A tryptophan on one of the target's helices is the landmark of this site, with small and hydrophobic residues beside it and charged ones nearby. The target is a DUF721 domain-containing protein from unclassified Acidobacteriota, and the binder is a 116-residue nanobody.

Target sequence: MIPIHDVLPTALAGLLRNAPLTPEKVAFAWRLAVGPATARATTVDLRDGVLHVRGKDAAWCREIERSAAEIRHRLNTSLGASLIRFISVEMQ

Starting nanobody: QLQLVESGGGLVQAGGSMRLSCAASGTFILDVMGWHRQAPGKQRELVAKILDFLIYYDDSVKGRFTISRDNTKNTVYLQMNSLKVEDTAVYYCAASDVDSDYPDYWGQGTQVTVSS

Every structure and binding outcome here is computed, and nothing is measured. Numbering is sequential along each chain and follows no antibody scheme. Each mutant is made from, and compared with, the best nanobody so far, called the working design.

## Mutant 1: Lys49

The binder takes tryptophan in place of Lys49, a CDR2 residue that forms a salt bridge with target Asp57 and rests against target Trp60. Its predicted grip is thereby greatly loosened. No reliable pose emerges. The rigid indole probably cannot fit where the slender lysine lies, and it also gives up the charge.

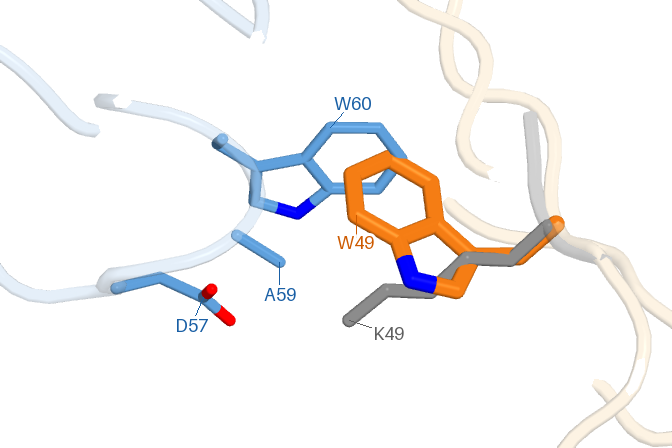
Tryptophan (orange) in place of Lys49 (gray), with the mutant laid onto the earlier pose and target Asp57, Ala59 and Trp60 in blue. Throughout, dashed lines are the polar contacts of just the one model drawn; the text counts only contacts that most of the models share.

## Mutant 2: Leu51

Proline goes in place of Leu51, which touches target Ala37 and Trp60 from CDR2. Binding-wise, the mutant is predicted to be severely impaired. Its placement is uncertain. Proline lacks leucine's reach and may also distort the loop.

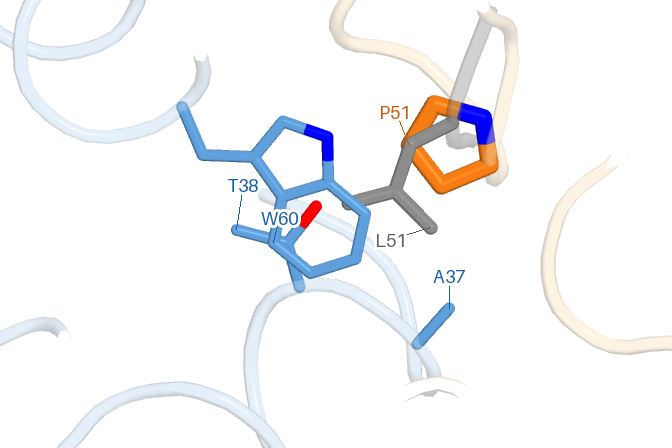
Proline in place of Leu51, beside target Ala37, Thr38 and Trp60.

## Mutant 3: Phe53

This mutant carries valine in place of Phe53, whose ring meets target Val34, Ile71 and Arg74. The binder is expected to bind about as before, and the working design stands. Val53 reaches only target Val34. Elsewhere, binder Tyr56 settles against target Glu63, and binder Asp99 loses its salt bridge to target Lys56. The ring's extra contacts seem dispensable, or else are compensated.

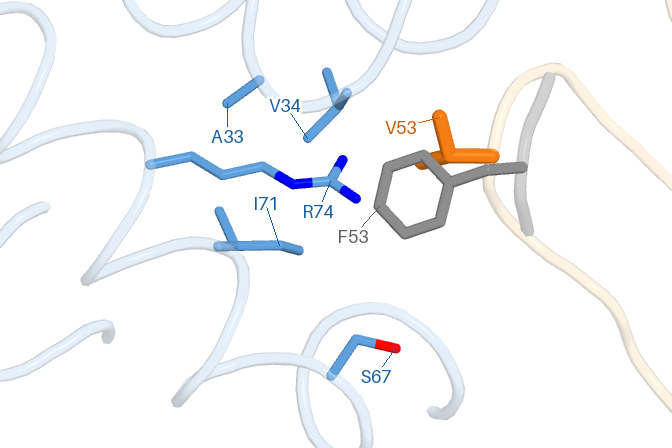
Valine in place of Phe53, near target Val34, Ser67, Ile71 and Arg74.

## Mutant 4: Leu54, Val98, Tyr102

The mutations are isoleucine in place of Leu54, glycine in place of Val98 and aspartate in place of Tyr102. Leu54 lies against target Trp60, Glu63 and Ile64, Val98 meets target Ala41, and Tyr102 has no steady partner. The set leaves a much weaker predicted binder, with no dependable pose. Disturbed packing is plausible, but no single mutation can be blamed.

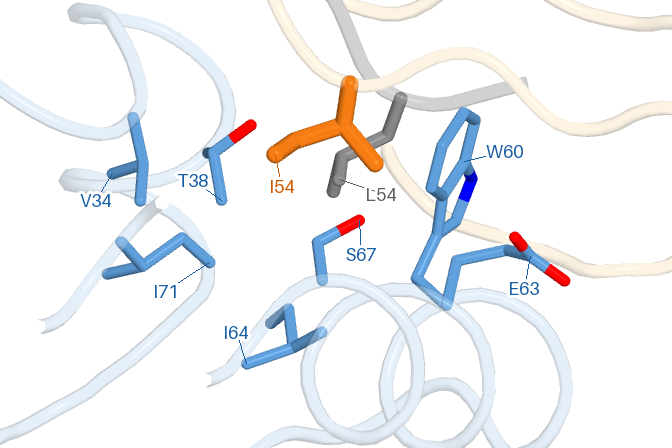
Isoleucine in place of Leu54, among target residues including Trp60, Glu63 and Ile64.

## Mutant 5: Asp31

Arginine stands in place of Asp31, a CDR1 residue that touches target Ala37 and forms a salt bridge with target Arg40. With this applied, predicted binding is sharply reduced. The complex has no settled arrangement, probably because attraction to target Arg40 turns into repulsion.

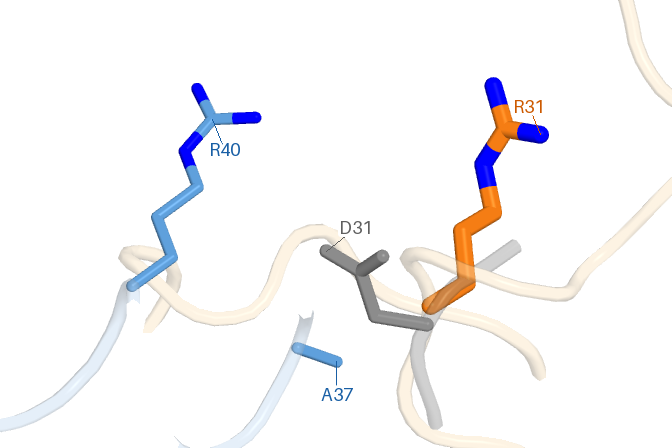
Arginine in place of Asp31, with target Ala37 and Arg40.

## Mutant 6: Thr27

The binder receives lysine in place of Thr27, a CDR1 residue with no lasting target contact. Its modelled grip stays much as it was, and the mutation is not kept. Lys27 finds no partner either, which likely explains the tolerance, although binder Phe53 slips off target Ile71.

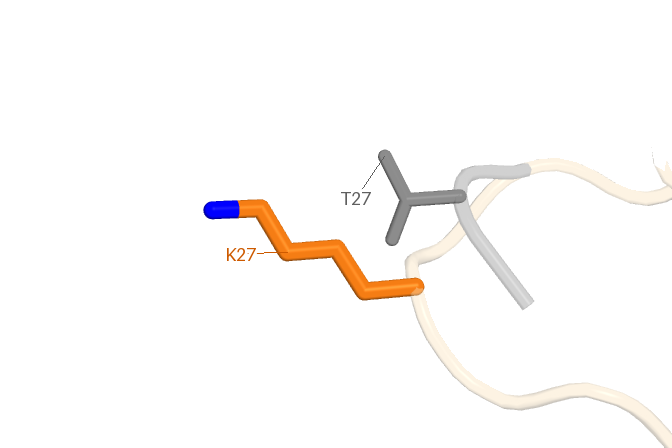
Lysine in place of Thr27, with no target residue close enough to draw.

## Mutant 7: Leu51

Histidine goes in place of Leu51, the neighbour of target Ala37 and Trp60. In predicted binding, this mutant is badly impaired. No trustworthy pose results. A flat, polar ring presumably substitutes poorly for an aliphatic side chain on this nonpolar patch.

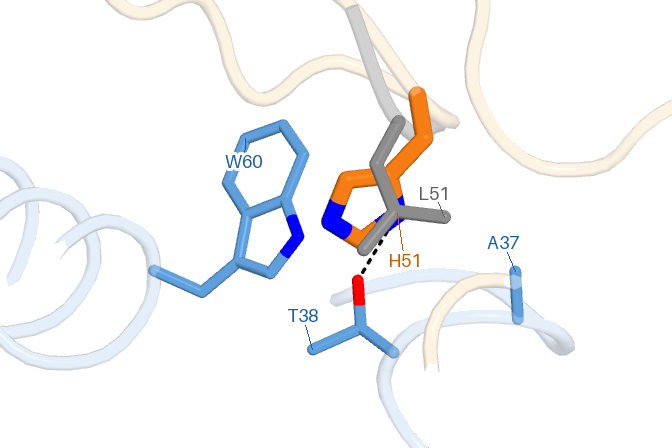
Histidine in place of Leu51, beside target Ala37, Thr38 and Trp60.

## Mutant 8: Val32, Ile55, Tyr56

This mutant has alanine in place of Val32, glutamine in place of Ile55 and histidine in place of Tyr56. Val32 leans on target Trp60. The other two only graze target Trp60 and Glu63, with Tyr56 also brushing target Ala59. The binder is now predicted to bind far more readily and becomes the working design.

His56 sits against target Ala59 and Glu63 and hydrogen-bonds to the latter. Gln55 stays marginal, Ala32 has no steady contact, and binder Phe53 leaves target Arg74. The new hydrogen bond may contribute, but this mutant cannot separate the three mutations.

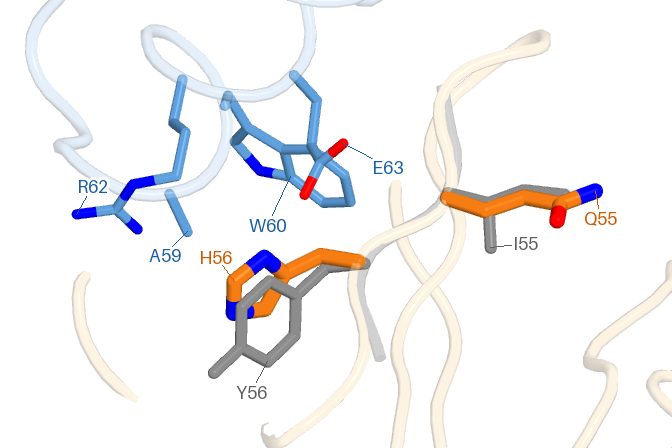
Histidine in place of Tyr56 and glutamine in place of Ile55, with target Ala59, Trp60, Arg62 and Glu63.

## Mutant 9: Leu51

Phenylalanine goes in place of Leu51, which now contacts target Ala37, Thr38 and Trp60. The mutation leaves a far weaker binder in the prediction. The pose shifts, putting Phe51 on target Trp60 and Glu63. Binder Asp31 loses target Ala37 and Arg40, while binder Lys49 trades target Asp57 for Glu63 and nears the like charge of target Arg66. Binder Phe53 gains a backbone hydrogen bond with target Val34. The larger ring apparently cannot fit leucine's space.

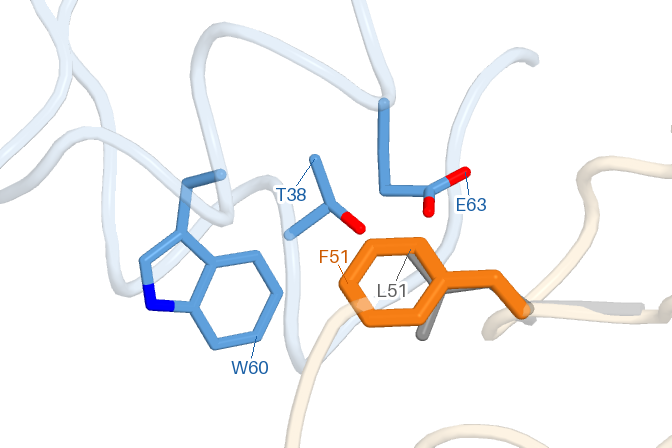
Phenylalanine in place of Leu51, with the old binder laid onto the new pose, beside target Thr38, Trp60 and Glu63.

## Mutant 10: Leu54

Asparagine stands in place of Leu54, which nestles among target Trp60, Glu63 and Ile64. With this applied, binding is expected to fall steeply. The binder cannot be placed with confidence. An amide here probably sheds water without gaining comparable hydrophobic contact.

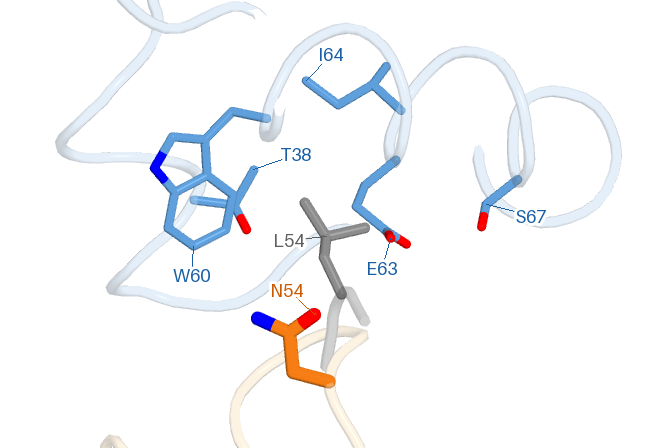
Asparagine in place of Leu54, near target Trp60, Glu63 and Ile64.

## Mutant 11: Leu30

The binder takes alanine in place of Leu30, a CDR1 residue with no consistent target contact. Its predicted grip is thereby tightened, and Ala30 joins the working design. The alanine makes no steady contact either, so the contacts do not explain the gain.

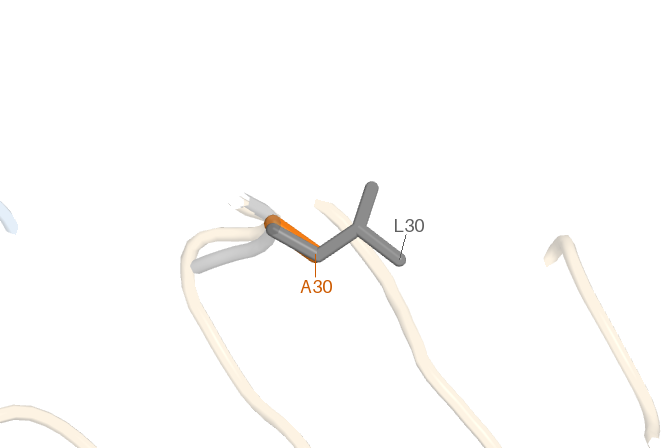
Alanine in place of Leu30, with no target residue near enough to show.

## Mutant 12: Lys49, Leu51, Phe53

The mutations are arginine in place of Lys49, aspartate in place of Leu51 and tyrosine in place of Phe53. On the target, the lysine engages Asp57 and Trp60, the leucine Ala37, Thr38 and Trp60, and the phenylalanine Val34, Ser67 and Ile71. Binding-wise, the mutant is computed to be heavily impaired, and no convincing pose appears. A charge in leucine's nonpolar seat is a likely cause, though it is not tested alone.

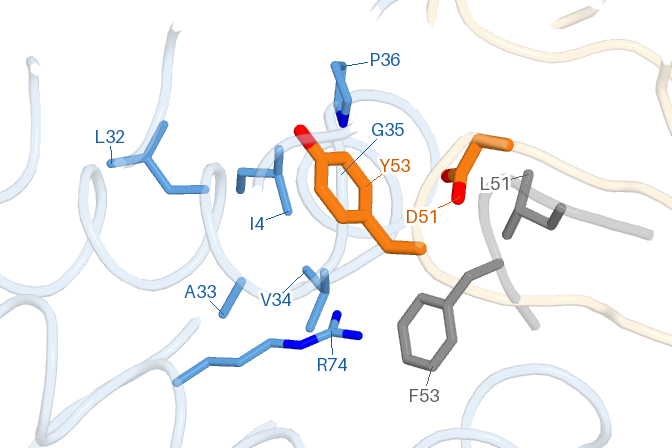
Tyrosine in place of Phe53 and aspartate in place of Leu51, with target residues including Val34, Gly35 and Arg74.

## Mutant 13: Gln55

Isoleucine returns in place of Gln55, which only skims target Trp60 and Glu63. The binder is now expected to bind less readily, so glutamine stays. Ile55 makes the same glancing contacts. This credits glutamine with some of the gain in mutant 8, although the contacts do not show why.

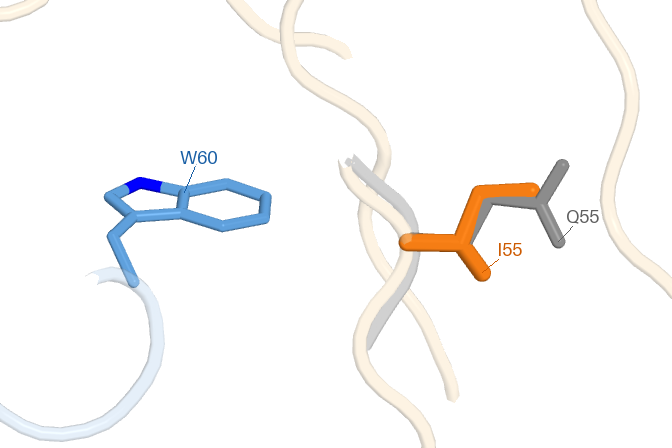
Isoleucine in place of Gln55, beside target Trp60.

## Mutant 14: Asp31, Ile50, Leu51

This mutant has glycine in place of Asp31, threonine in place of Ile50 and valine in place of Leu51. On the target, the aspartate meets Ala37 and Arg40, the isoleucine grazes Trp60, and the leucine covers Ala37, Thr38 and Trp60. The combination leaves a much weaker predicted binder. It adopts a different pose, with Val51 on target Trp60 and Glu63 and no steady partners for Gly31 or Thr50. Losing both the salt bridge and leucine's fit may unseat it.

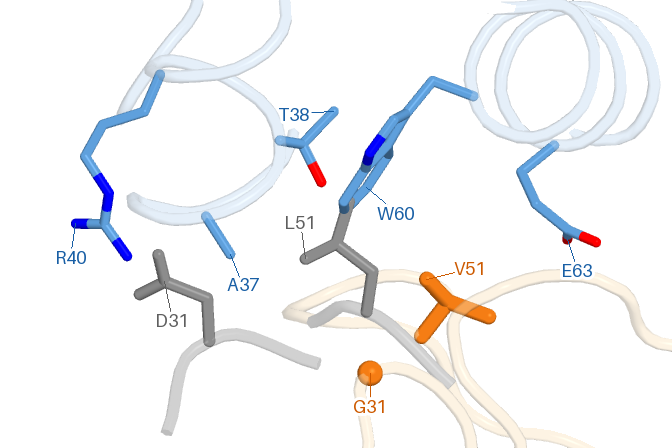
Valine in place of Leu51 and glycine in place of Asp31, with target Ala37, Thr38, Arg40, Trp60 and Glu63.

## Mutant 15: His56

Isoleucine goes in place of His56, which lies against target Ala59, Trp60 and Glu63 and hydrogen-bonds to that glutamate. With this applied, modelled binding is reduced, and histidine stays. Ile56 keeps the packing but cannot form the hydrogen bond, suggesting that the bond matters. Binder Lys49 also loses target Asp57, and binder Phe53 loses target Ser67.

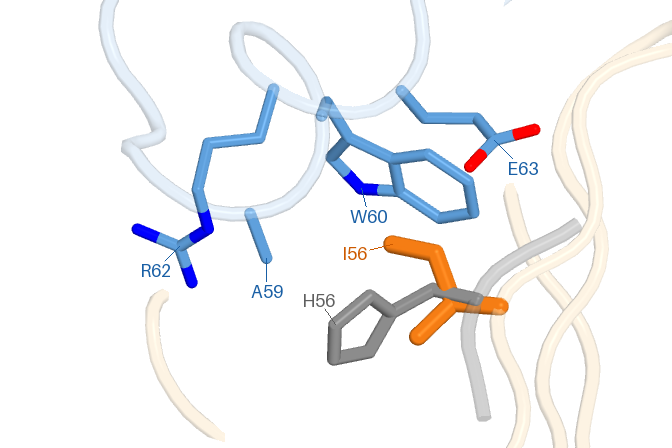
Isoleucine in place of His56, with target Ala59, Trp60, Arg62 and Glu63.

## Mutant 16: Ala32

The binder regains valine in place of Ala32, which has no stable target contact. Its computed grip is thereby tightened, and this becomes the working design. Val32 again reaches target Trp60, the likely source of the gain, although binder Val98 loses contact with target Ala37. Mutant 8 thus seems to improve despite its alanine.

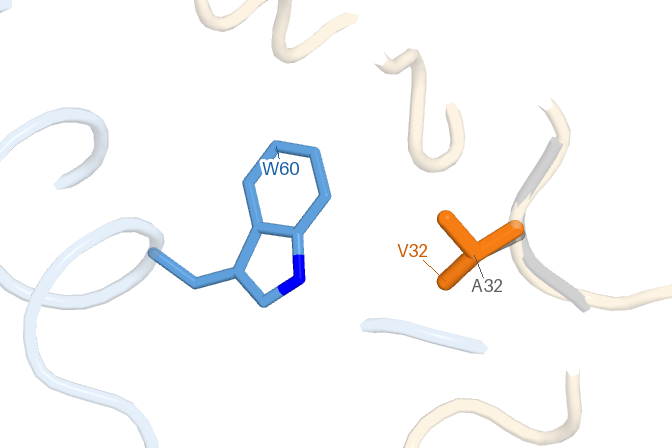
Valine in place of Ala32, beside target Trp60.

## Mutant 17: Asp99

Arginine stands in place of Asp99, a CDR3 residue that just brushes target Ala41. Predicted binding is essentially unchanged, and the mutation is not kept. Arg99 approaches the like charge of target Arg40, a repulsion perhaps softened by water at the rim of the site.

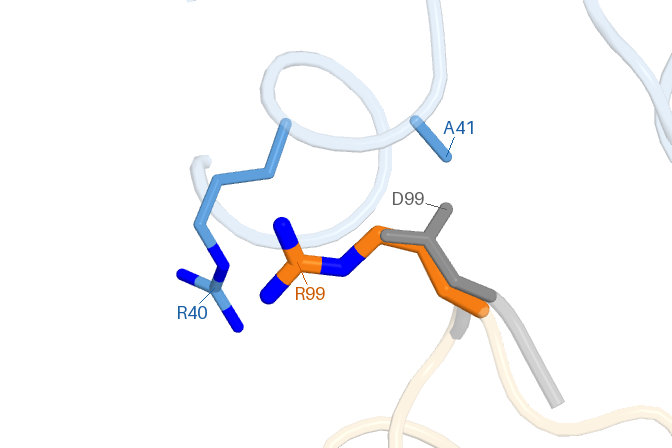
Arginine in place of Asp99, with target Arg40 and Ala41.

## The final design

Mutant 16 is the best overall. It differs from the start by alanine in place of Leu30, glutamine in place of Ile55 and histidine in place of Tyr56. Its predicted binding is far better, and its interface is confidently modelled.

Final nanobody: QLQLVESGGGLVQAGGSMRLSCAASGTFIADVMGWHRQAPGKQRELVAKILDFLQHYDDSVKGRFTISRDNTKNTVYLQMNSLKVEDTAVYYCAASDVDSDYPDYWGQGTQVTVSS

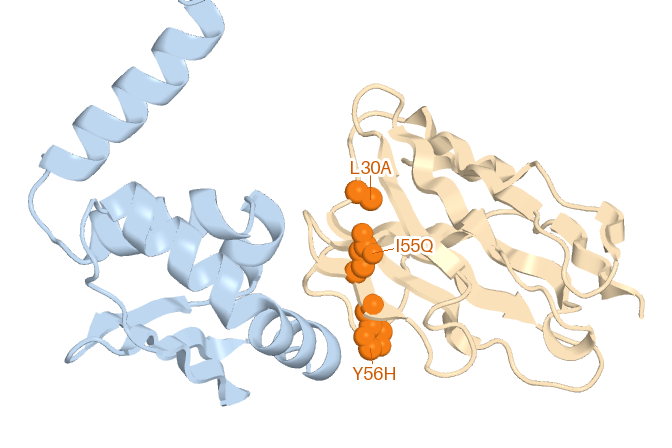
The final complex, with the target pale blue, the binder pale orange and side chains that differ from the start as orange spheres.

The predictions favor a binder that surrounds target Trp60, mostly from CDR2. Binder Leu51 and Leu54 supply closely fitted aliphatic packing, supported by Val32 and the slender Lys49, whose salt bridge is absent from the final model. Polar contacts flank this core: binder Asp31 pairs with target Arg40, and binder His56 hydrogen-bonds to target Glu63. Binder Asp52, never varied, hydrogen-bonds to target Ala37 and Thr38. Ala30 and Gln55 are also preferred in the binder, for unclear reasons.

The predictions disfavor proline, histidine or phenylalanine at binder position 51, asparagine at 54, tryptophan at 49 and charge reversal at 31. They tolerate lysine at 27, valine at 53 and arginine at 99, each without a clear gain.